Mutating a minibinder against MobD

The starting design is a 65-residue minibinder that lays two helices against the protein MobD from Acidithiobacillus ferrooxidans. All structures and outcomes here are computed predictions, not measurements.

Target sequence: MAKSIYLIGGSKGGVGKSLVTMATVDYLQERGESVLLIESDTSNPDVWKAYKESTETELINLDEADGWIQLVNLCDSKPDSVVVINAAARNNKGVSAYGETLNSTLAELKRKLVTLWVINRQRDSLELLKEYMDAIPNADVHVVRNGHFGEEKKFELYNGSKLRTAVEERGGQSVTFPDMADRVSDDIYSKRMSISVALKELPIGNRAELTRWRNEAKKVLEGVIHE

Starting design: VSEARRRLRRALRRRMDALEREIDELQPDDHRRRRAGRGSAATRRRKEELILEYQEALRALRAAQ

Co-folded model of the target and the binder:
Amino acid sequence: MAKSIYLIGGSKGGVGKSLVTMATVDYLQERGESVLLIESDTSNPDVWKAYKESTETELINLDEADGWIQLVNLCDSKPDSVVVINAAARNNKGVSAYGETLNSTLAELKRKLVTLWVINRQRDSLELLKEYMDAIPNADVHVVRNGHFGEEKKFELYNGSKLRTAVEERGGQSVTFPDMADRVSDDIYSKRMSISVALKELPIGNRAELTRWRNEAKKVLEGVIHE
Amino acid sequence: VSEARRRLRRALRRRMDALEREIDELQPDDHRRRRAGRGSAATRRRKEELILEYQEALRALRAAQ
């Protein structure tokens, strides 16, 4: 059985989507998995900047049909690597137009597609998720509340929505990701650090906060990453 | 490892550093700042070109080891 494909998607911008992607790569690498990182967010390539020299990376434009073809062929060529895709919110039109290329080939690839969809407390996060779920019916979808925007109970639009019901009836989970102190996330991004490098090189107080955040992130990811 | 191979690797690293600086100039490195919802299509294409050049240089660097 080939390794899973993880797509990290969500609303535009925000530390939370990039940090969820970084936490996912860190989690997998700490467990000894070979990771293929696919950057599709060229407007905000923070994950690529942090991992480009330490992890196999590829740039794929998911706004275009050729990008989806390349994605499928690349997944097929690397069955022993866990694929992690850092998706841009603007890719949703490409998902709607061309996502069937990946959706329809998952069985032949013998790979699961697991989507971690990062939300804030606003409606646009939910609308993009619905579009994604309609376009990629074979994905296992989990919703990740970005704790930067508040405690789990503050996500009232999502928590009370039919969309949450649809996610959970499809077998997905709704989880909440820890917030990292701004001082630490600033350092990580400005210095282009992977999580593992930051744990070695940041000042001791920054490393302590990073460790706290990382431990909480692992608890969340243990429930949704299955290799 | 020959002296020529070492010079090649250093040149590739200098090229990669220059590319990274050029990518940074096209987008501020502030991960918390919310984007306005789009960058220009020309800027996105230019970043894609620079990232692809970087990846090519990195592959060449790895092959020269």

On the binder's first helix, I23 rests on target W48, E20 forms salt bridges with target K52 and R192, and D24 with target K49 and R192. On the second, I51 and Y54 also meet target W48, while E48, I51 and L52 gather around target L59. Each variant is made from, and compared with, the best design so far, called the template.

Problem: Is the K47→M variant predicted to weaken or strengthen association with MobD?

Solution: It strengthens the predicted association and becomes the template. On the second helix, a hydrogen bond to the backbone of target S43 gives way to packing against target T42 and P45. A flexible, nonpolar side chain probably suits the threonine methyl group and proline ring.

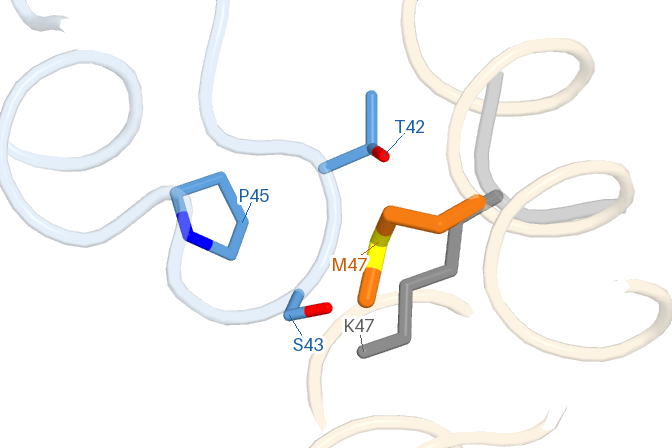
K47→M, with the old side chain in gray, the new in orange and target T42, S43 and P45 in blue. Here and below, any dashes link polar atoms that lie close in one sampled model; a bond that most other predictions lack is treated as absent in the text.

Problem: In the model, does L58→Y tighten or loosen the complex?

Solution: Neither, so the template stays. This second-helix tyrosine keeps leucine's contact with target E53 and adds a hydrogen bond to its backbone. Binder Q55 loses hydrogen bonds to target W48 and T57, perhaps offsetting the gain.

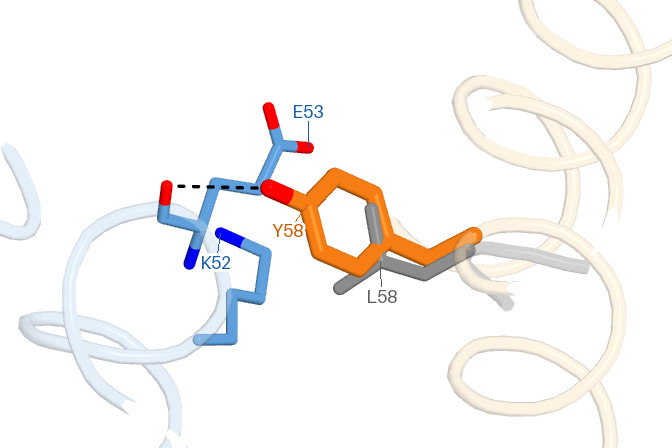
L58→Y beside target K52 and E53.

Problem: What happens to predicted affinity when R32→Y is introduced?

Solution: It holds steady, and R32 is retained. This first-helix arginine has no lasting partner, whereas tyrosine reaches target G16, H148 and F149 as the binder shifts. Touching more of the target need not improve a design.

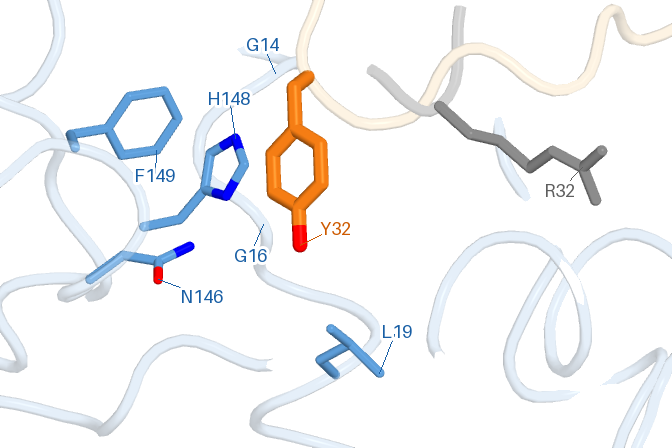
R32→Y near target G16, H148 and F149, with the old binder laid onto the new pose.

Problem: Are Q27→A, L52→W, Q55→W and R59→Y together favourable for predicted binding?

Solution: No, strongly unfavourable, and all are dropped. In the template, first-helix Q27 hydrogen-bonds to target N44, D46 and K49. On the second helix, L52 meets target L59, Q55 bonds to target W48 and T57, and R59 grazes target E58. The variant cannot be placed reliably, possibly because of lost bonds or added bulk.

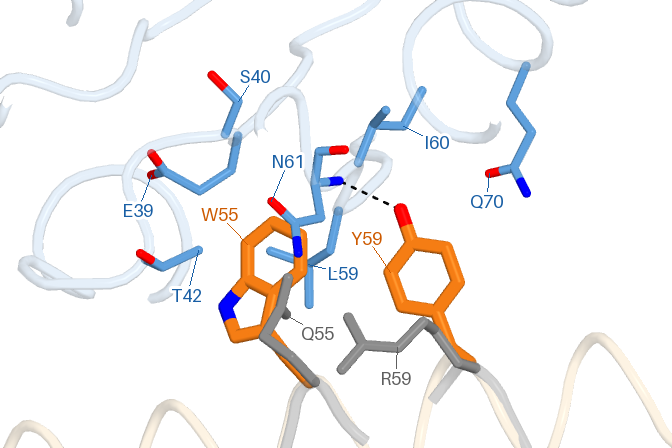
Q55→W and R59→Y near target T42, L59 and N61, with the old binder laid onto the new pose.

Problem: Is the variant with R44→H and M47→Y expected to bind worse?

Solution: Yes, the prediction is far worse, and the template stands. These second-helix mutations replace R44, which lies against target R90, and M47, which covers target T42 and P45. No dependable arrangement emerges. Rigid rings may fit less readily than flexible chains, but neither mutation is tested alone.

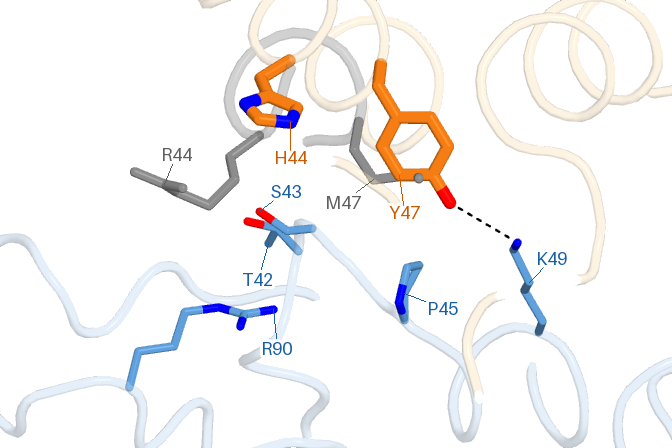
M47→Y and R44→H near target T42, P45 and R90.

Problem: Does combining R9→I and M47→K weaken or strengthen the modelled association?

Solution: It weakens it greatly in the model, so neither is kept. First-helix R9 has no regular target contact, making the loss of M47 against target T42 and P45 the likelier cause. The variant's placement is too uncertain to confirm this.

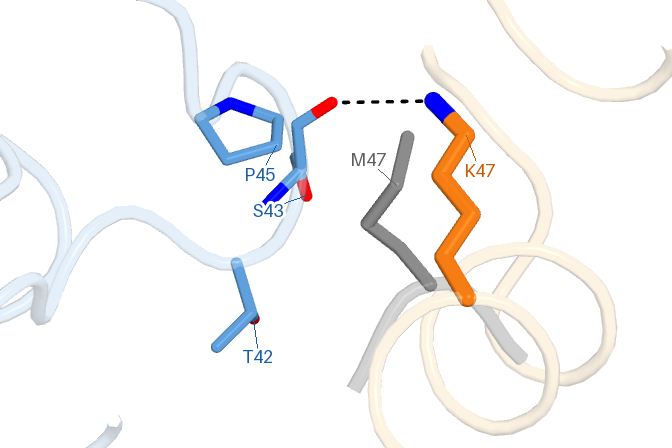
M47→K beside target T42, S43 and P45.

Problem: In the model, do E20→L and E48→R tighten or loosen the complex?

Solution: They tighten it, and both enter the template. L20 gives up a salt bridge to target K52 but nestles against target W48, K52 and R192, whose ring and long carbon chains plausibly suit leucine. R48 keeps the contact with target L59 and also reaches target T42 and N61. Either mutation, or both, could supply the gain.

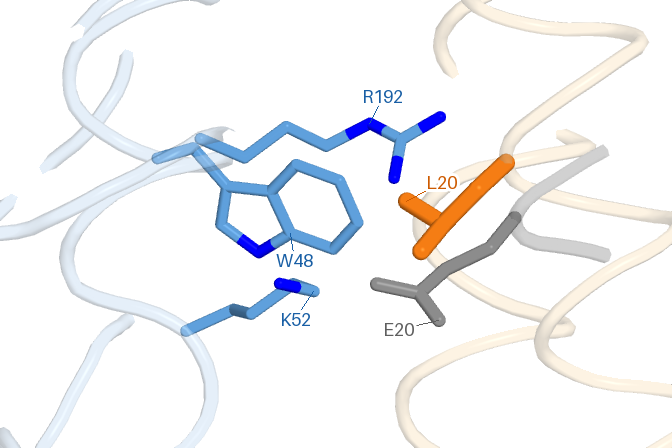
E20→L among target W48, K52 and R192.

Problem: What happens to predicted affinity when R9→I is introduced alone?

Solution: It holds steady, leaving the template unchanged. Neither side chain consistently touches MobD, although contacts elsewhere rearrange. This supports M47→K as the cause of the earlier pair's setback.

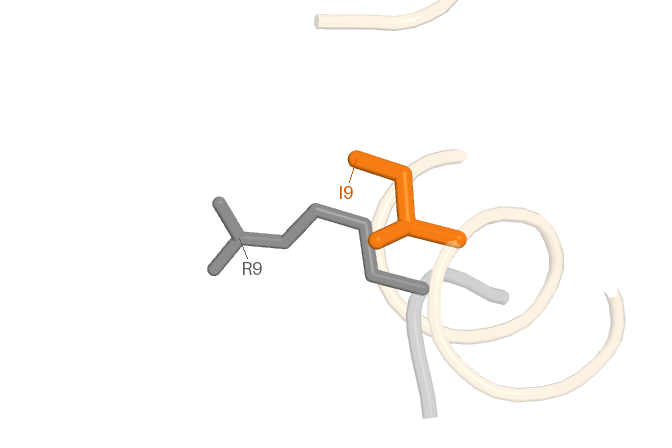
R9→I, with no target residue close enough to draw.

Problem: Are M47→L, I51→Y, Q55→Y and L58→R favourable for predicted binding?

Solution: No, very unfavourable, and none is carried forward. They rewrite the second-helix face that covers target T42, P45, W48, E53 and L59, and the binder finds no convincing position. Crowding by Y51 is one possible cause among several.

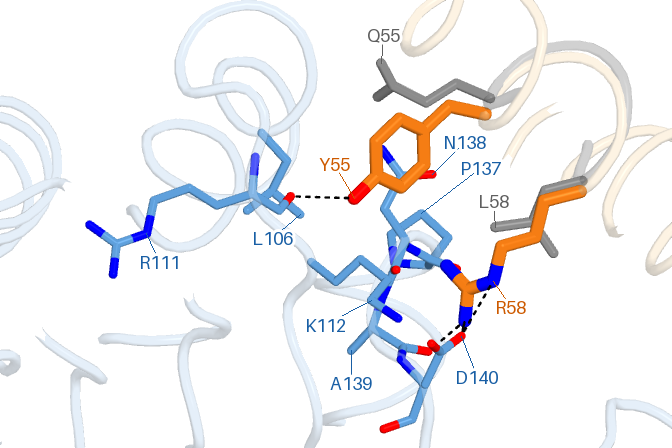
L58→R and Q55→Y near target R111, K112 and N138, with the old binder laid onto the new pose.

Problem: Is the variant with R44→K and L58→K expected to bind worse?

Solution: Yes, worse in the prediction, so it is set aside. As the binder shifts, position 44 goes from brushing target T42 and S43 to pressing against the like-charged target R90. Position 58 trades packing on target E53 for a hydrogen bond to the backbone of target K52. Binder R13 and R62 also lose bonds to target E53, which may contribute.

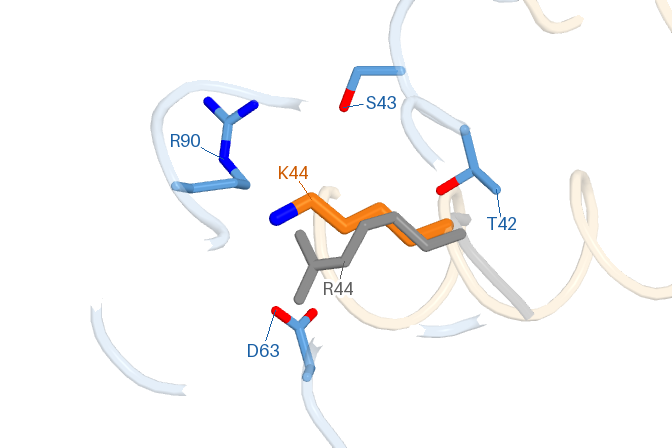
R44→K near target T42, S43, D63 and R90.

Problem: Do G37→F, R48→H, I51→W and Q55→I weaken or strengthen the predicted association?

Solution: They weaken it sharply in the model and are discarded. G37, in the loop, has no stable target contact and Q55 only a marginal one, but R48 spans target T42, L59 and N61, and I51 sits among target P45, W48 and L59. Tryptophan may be too large there, though no trustworthy structure shows it.

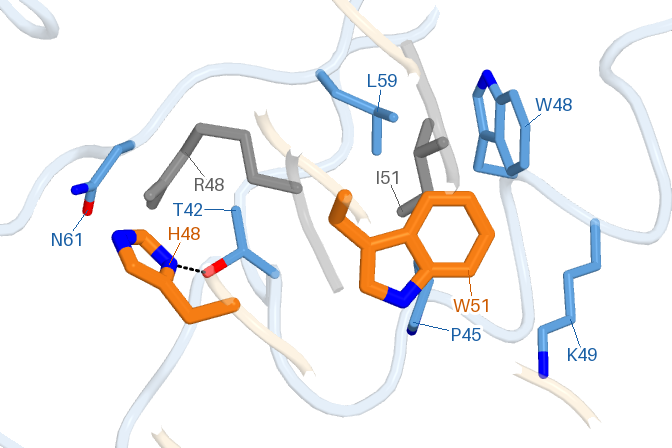
I51→W and R48→H near target P45, W48, L59 and N61.

Problem: In the model, do R9→I, P28→A, A41→E and E56→A tighten or loosen the complex?

Solution: They tighten it slightly, and all join the template. First-helix P28 only skims target S43 and N44, and none of the new residues, on either helix, steadily touches MobD. The contacts do not explain the gain.

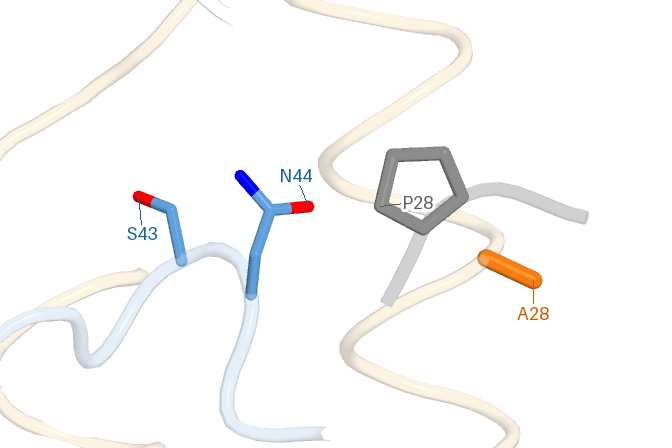
P28→A near target S43 and N44.

Problem: What happens to predicted affinity when D29→E is introduced?

Solution: It falls, so D29 stays. Neither acid at this first-helix position holds a target contact, and the contacts gained elsewhere leave the decline unexplained.

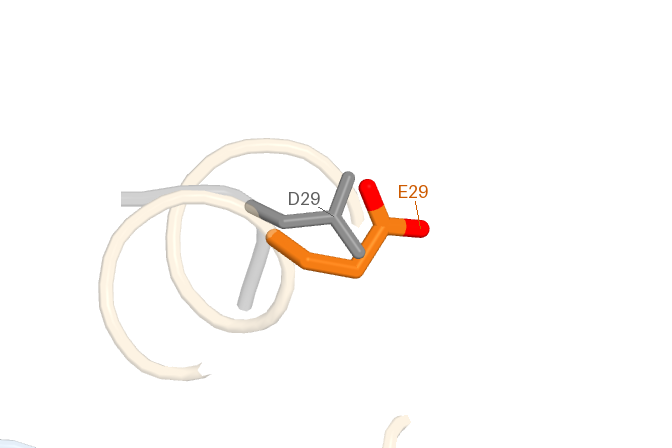
D29→E, with no target residue near enough to show.

Problem: Is D30→G a favourable change for predicted binding?

Solution: Yes, and this variant becomes the template. Glycine removes a faint first-helix contact with target S43, and binder Q55 loses its bond to the backbone of target T57. No new contact explains the benefit, though extra backbone freedom might.

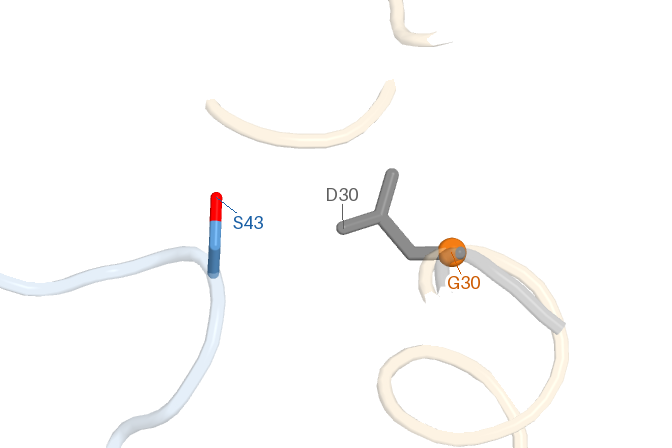
D30→G beside target S43.

Problem: Is the variant with I23→L and Q27→D expected to bind worse?

Solution: Yes, far worse in the prediction, and both are rejected. L23 still meets target W48. Q27 lies on target P45 and hydrogen-bonds to target D46 and K49, whereas D27 forms a salt bridge with that lysine but sits close to the negative D46. Repulsion is a plausible cause, although L23 may share the blame.

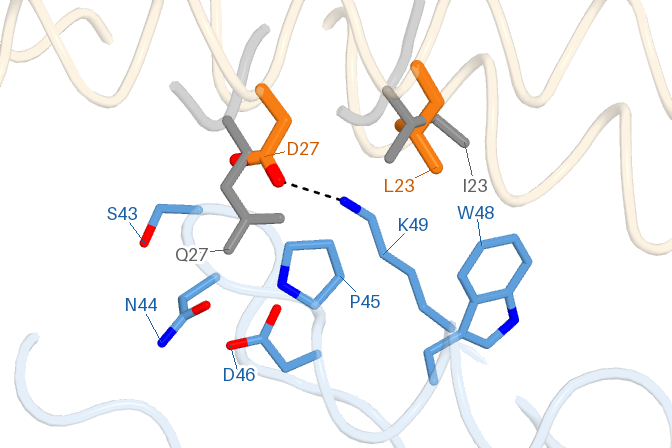
Q27→D and I23→L near target P45, D46, W48 and K49.

Problem: Do I23→Y, R34→T, R48→Y and L52→M weaken or strengthen the modelled association?

Solution: They weaken it greatly in the model, and the template remains. Y48 and M52 keep their predecessors' partners, and first-helix T34 loses only a glancing contact. Y23, however, leaves target W48 for target P45, K49 and the T42 backbone, while binder L20 loses its packing. Disruption around target W48 probably matters.

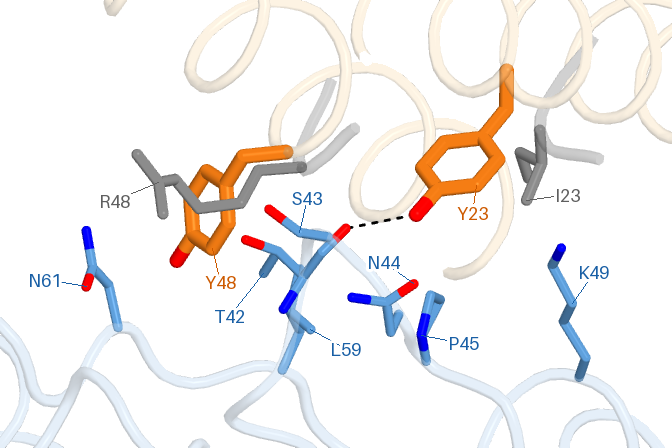
R48→Y and I23→Y near target T42, P45, K49, L59 and N61.

Problem: In the model, does R44→Q tighten or loosen the complex?

Solution: Neither, so R44 is kept. Glutamine stays against target R90, removes the like-charge pairing and hydrogen-bonds to target T42, S43 and R90. These bonds may merely repay the cost of taking polar groups out of water.

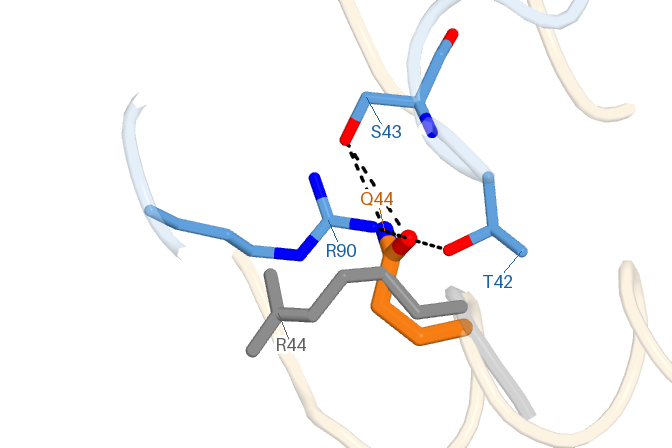
R44→Q beside target T42, S43 and R90.

The best design overall carries R9→I, E20→L, P28→A, D30→G, A41→E, K47→M, E48→R and E56→A. It is predicted to bind far better than the start, with a confidently modelled interface.

Final design: VSEARRRLIRALRRRMDALLREIDELQADGHRRRRAGRGSEATRRRMRELILEYQAALRALRAAQ

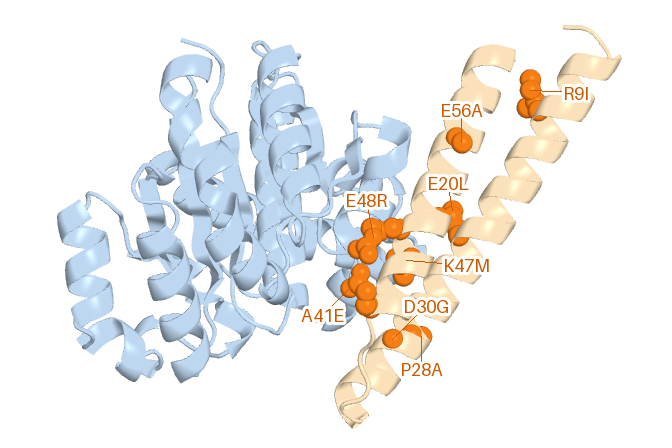
The final complex, with the target pale blue, the binder pale orange and side chains that differ from the start as orange spheres.

The predictions favour a binder that covers target W48, P45 and L59 with nonpolar side chains: L20 and I23 on the first helix, and M47, I51, L52 and the ring of Y54 on the second. Around this core, they favour an acid at binder position 24 for target K49 and R192, a neutral amide at 27 between target D46 and K49, and a long side chain such as arginine at 48 for target T42 and N61. Glycine is preferred to aspartate at binder position 30, while 44 accepts arginine or glutamine.

The predictions argue against lysine at binder position 47 and glutamate at 29. Large aromatic rings at 23, 47 or 51, an acid at 27 and paired lysines at 44 and 58 also look best avoided, though that evidence comes only from combined mutations.